# A nanobody against a HigB family toxin

The target is a HigB family toxin of a type II toxin-antitoxin system from Alphaproteobacteria: MRIIARNTITDFAANHPETRAPLEHWFRITKAAEWNTPQEVLASFSKSKVLNAERVRFEIGGGDYRLIAAFDFRRKIVFIKFIGTHAEYDRIDALTVSKH

The starting binder is a nanobody (VHH): EVQLVESGGGLVQAGGSLRLFCAASGFTFSDYDMAWLRQAPGKRREWVAYITTDGDIHYADSVRDRFTISRDNAKNTVSLQMNSLKPEDTAIYFCAAEKADVFSLGGSGGDGVHWGQGTQVTVSS

Modelled complex:
Amino acid sequence: MRIIARNTITDFAANHPETRAPLEHWFRITKAAEWNTPQEVLASFSKSKVLNAERVRFEIGGGDYRLIAAFDFRRKIVFIKFIGTHAEYDRIDALTVSKH
Amino acid sequence: EVQLVESGGGLVQAGGSLRLFCAASGFTFSDYDMAWLRQAPGKRREWVAYITTDGDIHYADSVRDRFTISRDNAKNTVSLQMNSLKPEDTAIYFCAAEKADVFSLGGSGGDGVHWGQGTQVTVSS
């Protein structure tokens, strides 16, 4: 999948160095993937949660961090809508957030 | 040597317009997705506009319908037209290049991601 934008992840990892390895793992798998549905995403990330037809929430770093991605499965594009701590995630609307 | 050089920043009144430019050199420009990002003081750097190698365009929700990204592969440039500017658009604006076929995260100065030094945009009320 094409990931928009990689810099959102690299900037977060620079400020949270413990997240670099799990974010590298997420990025590598997602970049190589050709998913067609949210259910196919769960096959690669079993602890993730399908939020709606387009959005999936991921656990990063043993659950201390959350990543929300919106998927365009037809074009094979993934938009990073949120990345943050568990506490930051509790303060946002996961269905409508578009930056953090 | 890879370079991305932003220009066109400045001071503008709310409701005004600016056009940013980014000149690229030292890499095969047509192989890279191009982006504009911004960073306000004390905030995370956020992406605002993205244009793929194939010309597909995407915007952050906060700038949709106000900002327009374009690229010129013949001139190795990307631009950002910013209309209806608001005080919350005040930030340093960065040009970024991301190689489309790289499977590694890379990081700053890492494989497949390049950054400019930024240009200041200030919107006064």

The site combines strands and helices. The target's strands present hydrophobic Ile4, Ile77 and Phe79 beside a charged Arg2. Its helices supply Arg6, Asn7 and Lys31, along with a patch formed by Ile9, Thr10, Leu23, Glu24 and Phe27. The nanobody meets the strands mainly with CDR1, CDR2 and framework Trp47, and the helices with CDR3 and other framework residues. Numbering runs sequentially along each chain and follows no antibody scheme.

All structures and binding effects described here are computed, and none is an experimental measurement. Each variant carries one swap in the incumbent, the best design so far, and is judged against it.

## The CDR3 leucine and the CDR2 tyrosine

L105P is predicted to bind far more weakly than the starting design. The binder's Leu105, in CDR3, lies against the target's Ile9, Thr10, Leu23, Glu24 and Phe27, and its backbone hydrogen-bonds to Glu24. With proline there, no reliable bound arrangement emerges. Proline has less reach than leucine, lacks an amide hydrogen and restricts the backbone, so packing, bonding and loop shape may all suffer.

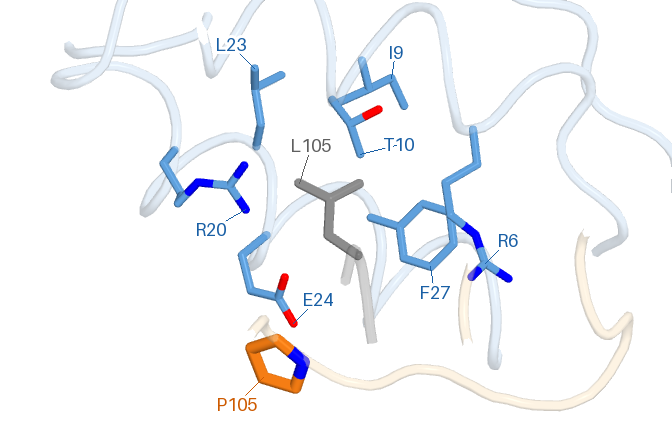
L105P laid onto the earlier pose, with the old side chain gray, the new one orange, and target residues including Ile9, Leu23 and Phe27 blue. Each close-up shows one of several predicted models, with close polar atoms joined by dashes; some don't hold up in repeat predictions, and the text doesn't count them.

Y50I, in CDR2, is expected to reduce affinity sharply. The binder's Tyr50 rests on the target's Ile4, whereas the isoleucine variant cannot be placed on the target with confidence. Hydrophobic character alone seems insufficient here: a shorter, branched side chain probably cannot supply the reach and flat face of the ring.

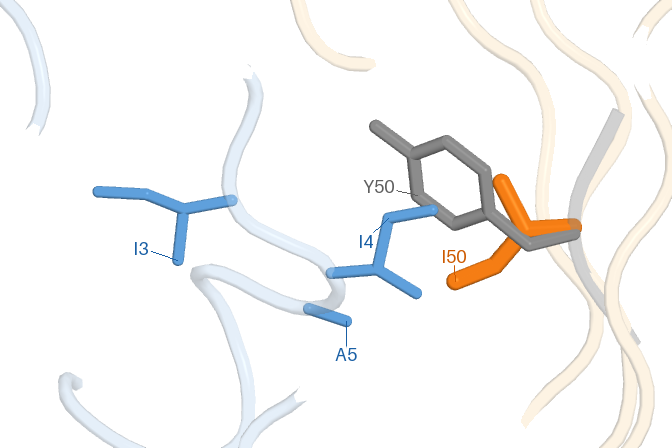
Y50I laid onto the earlier pose, beside target Ile3, Ile4 and Ala5.

With L105G, computed binding goes down steeply. Glycine removes the whole side chain that covers the target's helical patch, and the complex is no longer well defined. Since glycine keeps the amide hydrogen that proline lacks, the two swaps together suggest that leucine's nonpolar bulk matters, although both could also disturb the loop.

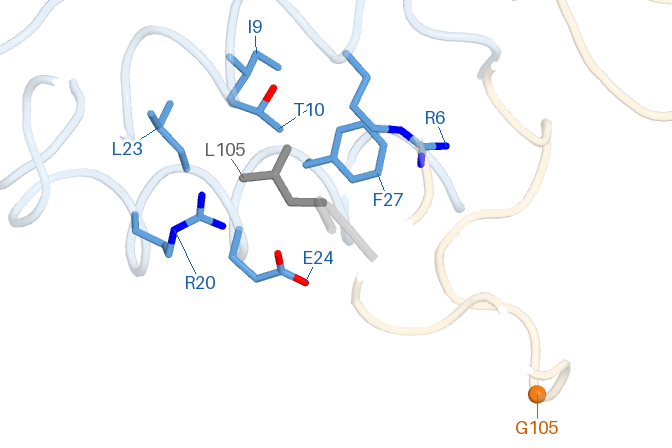
L105G laid onto the earlier pose, facing target Ile9, Thr10, Leu23, Glu24 and Phe27.

## Around the target's Arg2 and Arg6

K99Y leaves predicted binding about the same. The binder's Lys99 hydrogen-bonds to the target's Arg6 through its backbone, and tyrosine does likewise. The pose shifts, bringing the binder's Asp33, Tyr50 and Val102 into contact with Arg6, while losses include the salt bridge from binder Arg45 to target Asp11. These changes appear to balance, and the swap is not kept.

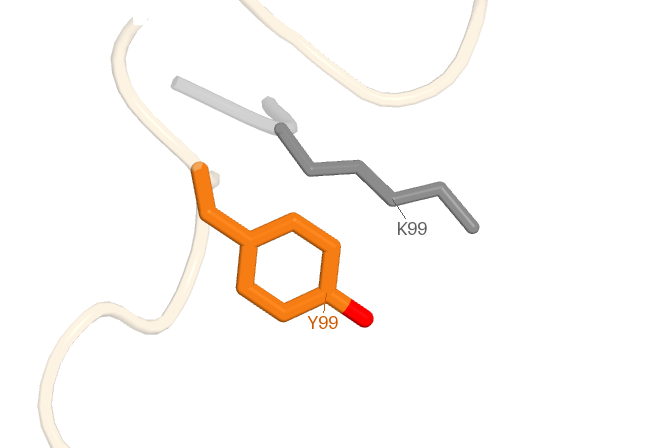
K99Y, with no target residue close enough to be drawn.

E98V is a much poorer predicted binder. Glu98, near the start of CDR3, lies against the target's Arg6 and hydrogen-bonds to its backbone. The valine variant has no dependable pose. A short hydrocarbon side chain can neither accept that bond nor complement the arginine's charge, which may account for the loss.

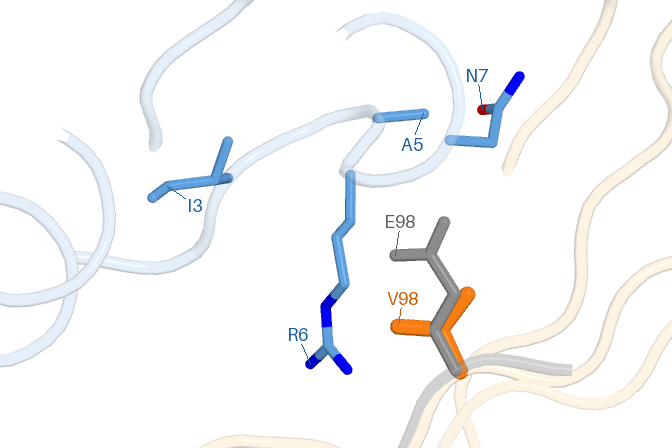
E98V laid onto the earlier pose, near target Ile3, Ala5, Arg6 and Asn7.

For T52D, predicted binding is far weaker. Thr52 of CDR2 sits against the target's Arg2, and although an aspartate might seem a natural partner for arginine, no convincing complex results. The binder's Asp33 already pairs with Arg2, so a further acid may crowd like charges together while giving up threonine's packing.

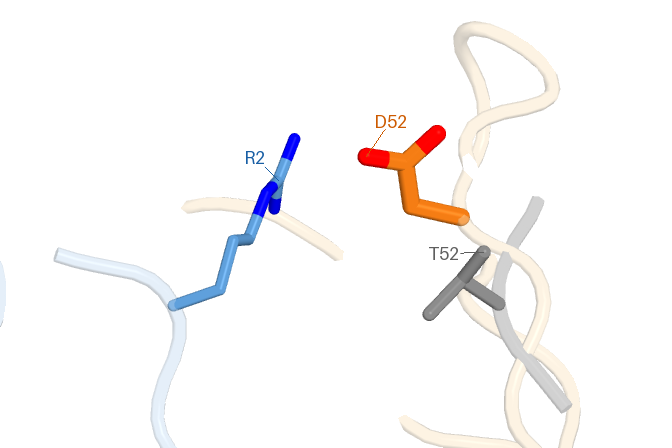
T52D beside target Arg2.

E98H is also expected to reduce affinity greatly. Glutamate's packing and hydrogen bond at the target's Arg6 give way to an uncertain binding mode. Histidine can form hydrogen bonds, but it is a mostly neutral ring, so polarity alone seems a poor substitute for a carboxylate.

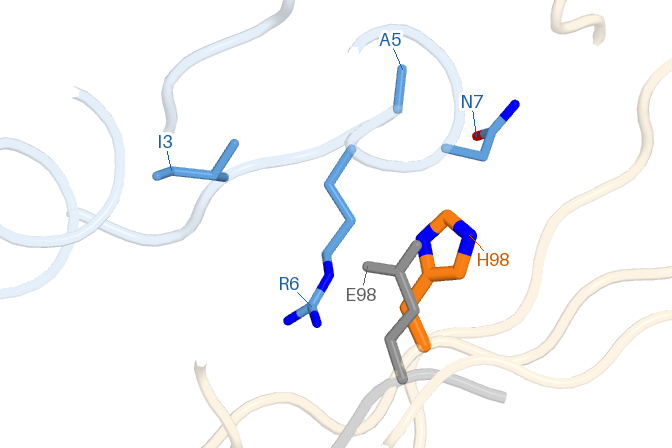
E98H near target Ile3, Ala5, Arg6 and Asn7.

D33K, in CDR1, is predicted to bind much more weakly. The binder's Asp33 lies against the target's Arg2 and forms a salt bridge with it, while the lysine variant finds no trustworthy placement. Reversing the charge plausibly turns attraction into repulsion on this basic surface.

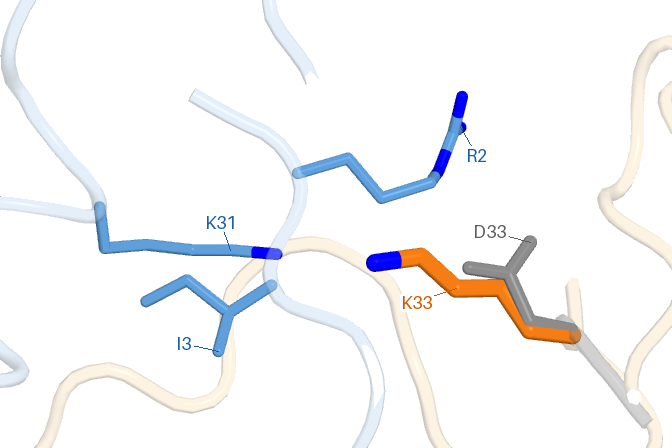
D33K laid onto the earlier pose, with target Arg2, Ile3 and Lys31.

K99G makes little difference to computed binding. The backbone bond to the target's Arg6 survives, as it does with tyrosine, which suggests that the side chain at binder position 99 matters little. Elsewhere, new polar contacts with the target's Arg6 and Asn7 accompany the loss of packing by binder Phe103 and of the bond from binder Ser104 to target Glu24. The starting design remains the incumbent.

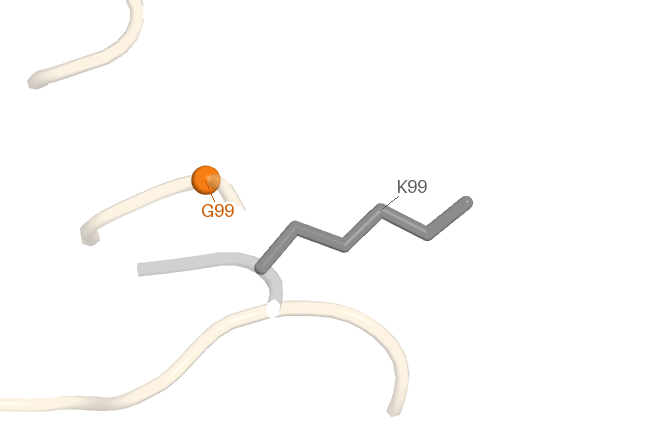
K99G, with no target residue near enough to appear.

## CDR3 along the helices and CDR1 at the strand

A100P is predicted to bind more tightly and becomes the incumbent. Like alanine, the binder's Pro100 makes a backbone hydrogen bond to the target's Lys31, something proline can still do through its carbonyl. The new contact lies elsewhere, a hydrogen bond from Thr53 of CDR2 to the target's Arg2. Proline may steady CDR3 in a shape that suits the site, though the contacts do not establish this. The variants that follow carry Pro100.

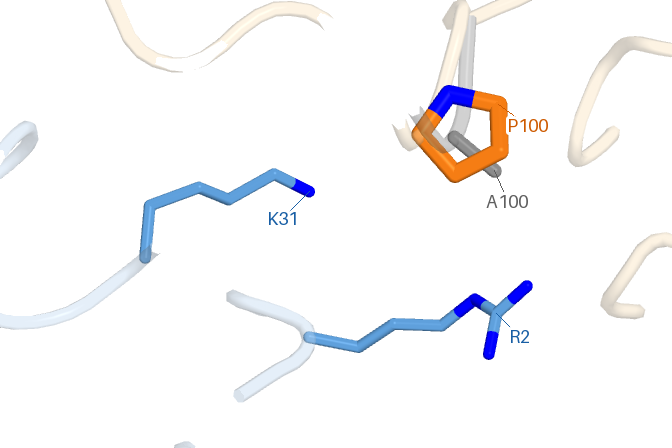
A100P with target Arg2 and Lys31.

On this background, L105P is a poorer predicted binder. The incumbent's Leu105 covers the helical patch and makes backbone bonds to the target's Arg6 and Glu24, whereas proline only grazes Arg20 and Glu24. The nanobody shifts, gaining contacts at the target's Asn7 and Lys99 but losing others at Arg2 and Ile77. Proline thus seems to suit a position that contributes backbone, such as 100, better than one that contributes a well-packed side chain.

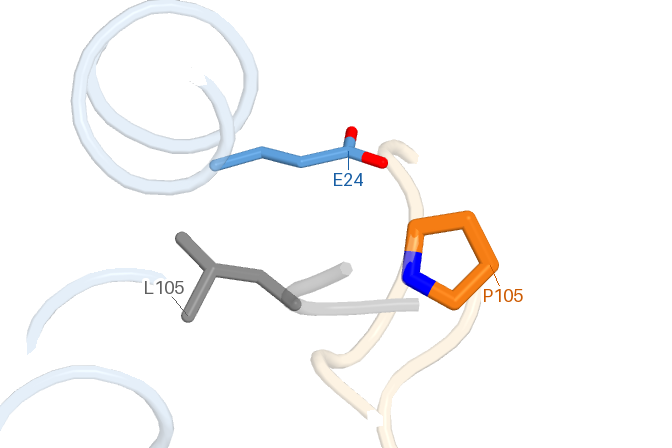
L105P near target Glu24, with the old binder laid onto the new pose.

Computed binding goes far down with E98Y. Both glutamate and tyrosine lie against the target's Arg6, so the local contact does not explain the drop. CDR3 gains some contacts, but binder Arg44, Thr53 and His58 lose theirs with target Ile83, Arg2 and Ile4, respectively. As with valine and histidine, removing a negative charge beside basic residues is a plausible cause.

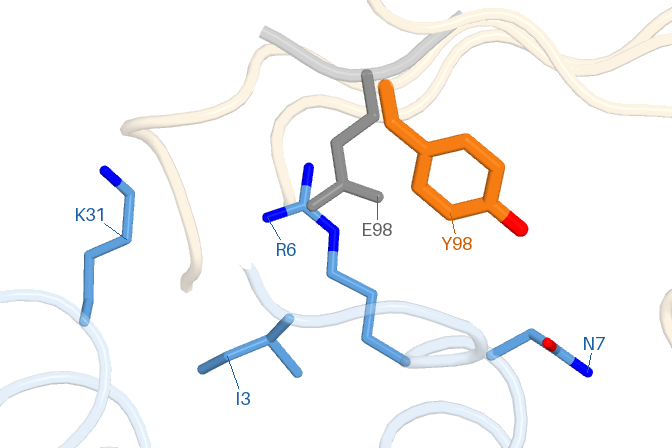
E98Y among target Ile3, Arg6, Asn7 and Lys31.

G106T is predicted to bind about as well as the incumbent and is not retained. The backbone of the binder's Gly106 hydrogen-bonds to the target's Arg20, while threonine merely brushes Arg20 and Glu24. That bond appears to contribute little, perhaps because water can readily replace it.

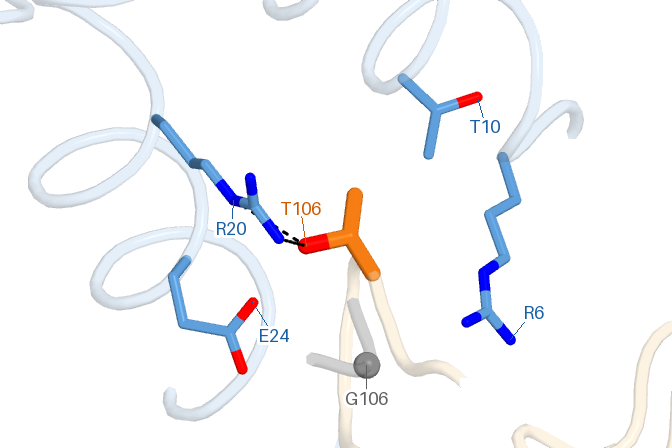
G106T with target Arg6, Thr10, Arg20 and Glu24.

V102G is expected to reduce affinity. Valine and glycine alike make only glancing contact with the target's Arg6, Phe27 and Lys31, so direct packing offers little explanation. Despite gains at binder Tyr50 and Glu98, the variant loses Asp33's packing and Thr53's bond at target Arg2, as well as Ser104's backbone bond to target Arg6. Branched valine may help hold a loop shape that flexible glycine relaxes.

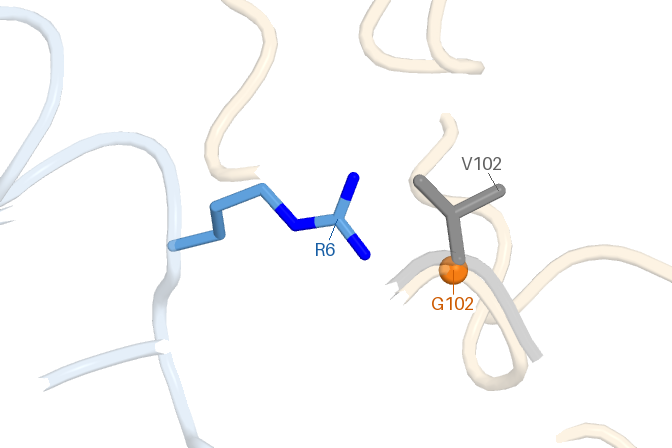
V102G beside target Arg6.

With D33N, predicted binding is weaker. Asparagine is nearly the size of aspartate but uncharged, and it keeps no stable contact with the target where aspartate has packing and a salt bridge at Arg2. The binder's Asp56 pairs with that arginine instead, apparently without making up the difference. Together with D33K, this points to a preference for negative charge at position 33 itself.

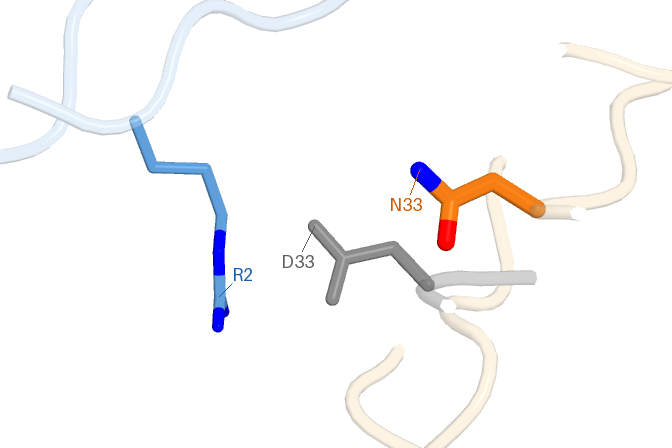
D33N beside target Arg2.

S104G is predicted to bind more weakly. The incumbent's Ser104 makes a backbone bond to the target's Arg6, while glycine only skims Arg6, Glu24, Phe27 and Arg28. Other contacts rearrange, and binder Asp111 also loses its backbone bond to Arg6. Glycine has the same backbone bonding groups as serine, so altered loop conformation is a likely reason.

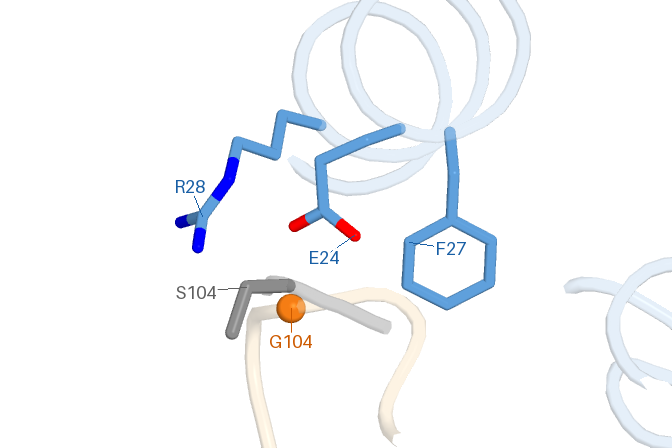
S104G near target Glu24, Phe27 and Arg28.

## The helix bearing Arg6, Asn7 and Thr10

V113Y is expected to enhance affinity greatly, and it joins A100P in a new incumbent. The binder's Val113, late in CDR3, touches the target's Arg6. Tyrosine keeps that contact, extends to Asn7 and Thr10, and hydrogen-bonds to the backbone of Asn7. Binder Arg45 also gains a backbone bond to target Asn7, while binder Trp115 leaves that residue and Asp111 loses its bond to target Arg6. The gain probably comes from a ring that spans more of the helix and carries a hydroxyl suited to its polar surface.

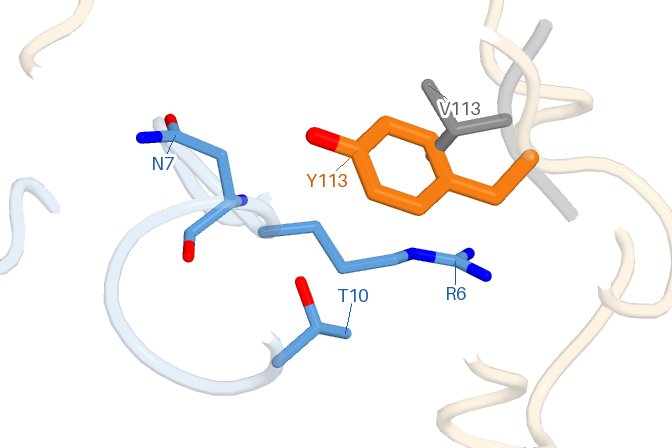
V113Y against target Arg6, Asn7 and Thr10.

Computed binding stays about level with G107L. The binder's Gly107 scarcely reaches the target's Arg20, whereas leucine settles against Thr10, Ala13 and Arg20. The added packing brings no evident benefit, possibly because it is offset by a cost in loop conformation, and the incumbent keeps its glycine.

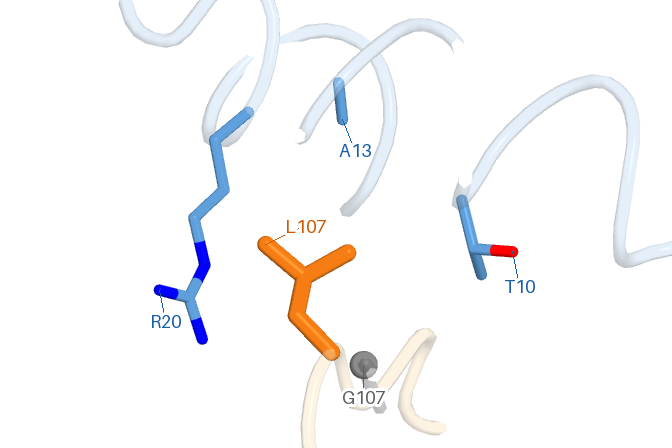
G107L with target Thr10, Ala13 and Arg20.

E98D leaves expected affinity essentially unchanged. In this incumbent, Glu98 lies against the target's Arg6 and forms salt bridges with Arg6 and Lys31. The shorter aspartate keeps the Arg6 interactions but loses the bridge to Lys31, while binder Lys99 gains a backbone bond to Arg6. Set beside valine, histidine and tyrosine, albeit on earlier backgrounds, this suggests that charge matters more here than length. Glu98 stays.

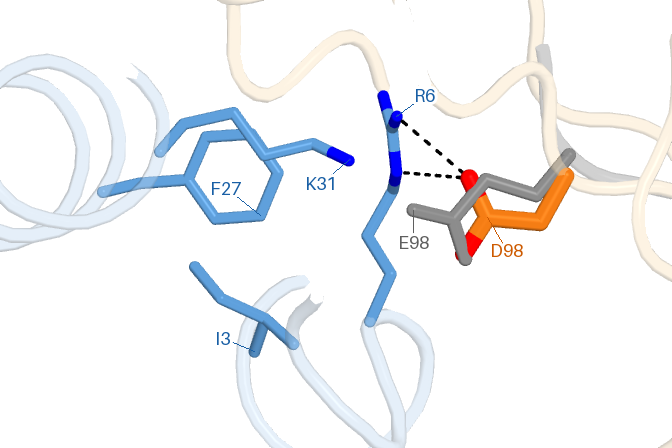
E98D among target Ile3, Arg6, Phe27 and Lys31.

## The interface as a whole

The best design carries A100P and V113Y and is a far better predicted binder than the start: EVQLVESGGGLVQAGGSLRLFCAASGFTFSDYDMAWLRQAPGKRREWVAYITTDGDIHYADSVRDRFTISRDNAKNTVSLQMNSLKPEDTAIYFCAAEKPDVFSLGGSGGDGYHWGQGTQVTVSS

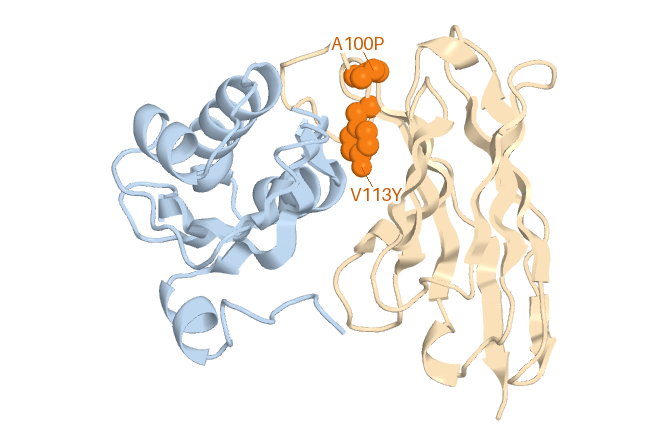
The whole final complex, with the target pale blue, the binder pale orange, and the side chains from A100P and V113Y as orange spheres.

The predictions favor a binder that answers this target's basic residues with well-placed acids: aspartate at 33 for the target's Arg2, and glutamate or aspartate at 98 for its Arg6. They favor leucine at 105 on the helical patch, tyrosine at 50 against the target's Ile4, and tyrosine at 113 along its Arg6, Asn7 and Thr10. The binder's Trp47 and His58 cover the hydrophobic strands, and its Arg44 and Arg45 pair with target Glu88 and Asp11, although no swap tests these contacts.

Within CDR3, the predictions favor proline at 100 and tolerate the swaps tried at 99, 106 and 107. They argue against glycine at 102 or 104, glycine or proline at 105, isoleucine at 50, an extra acid at 52, and loss of the negative charge at 33 or 98.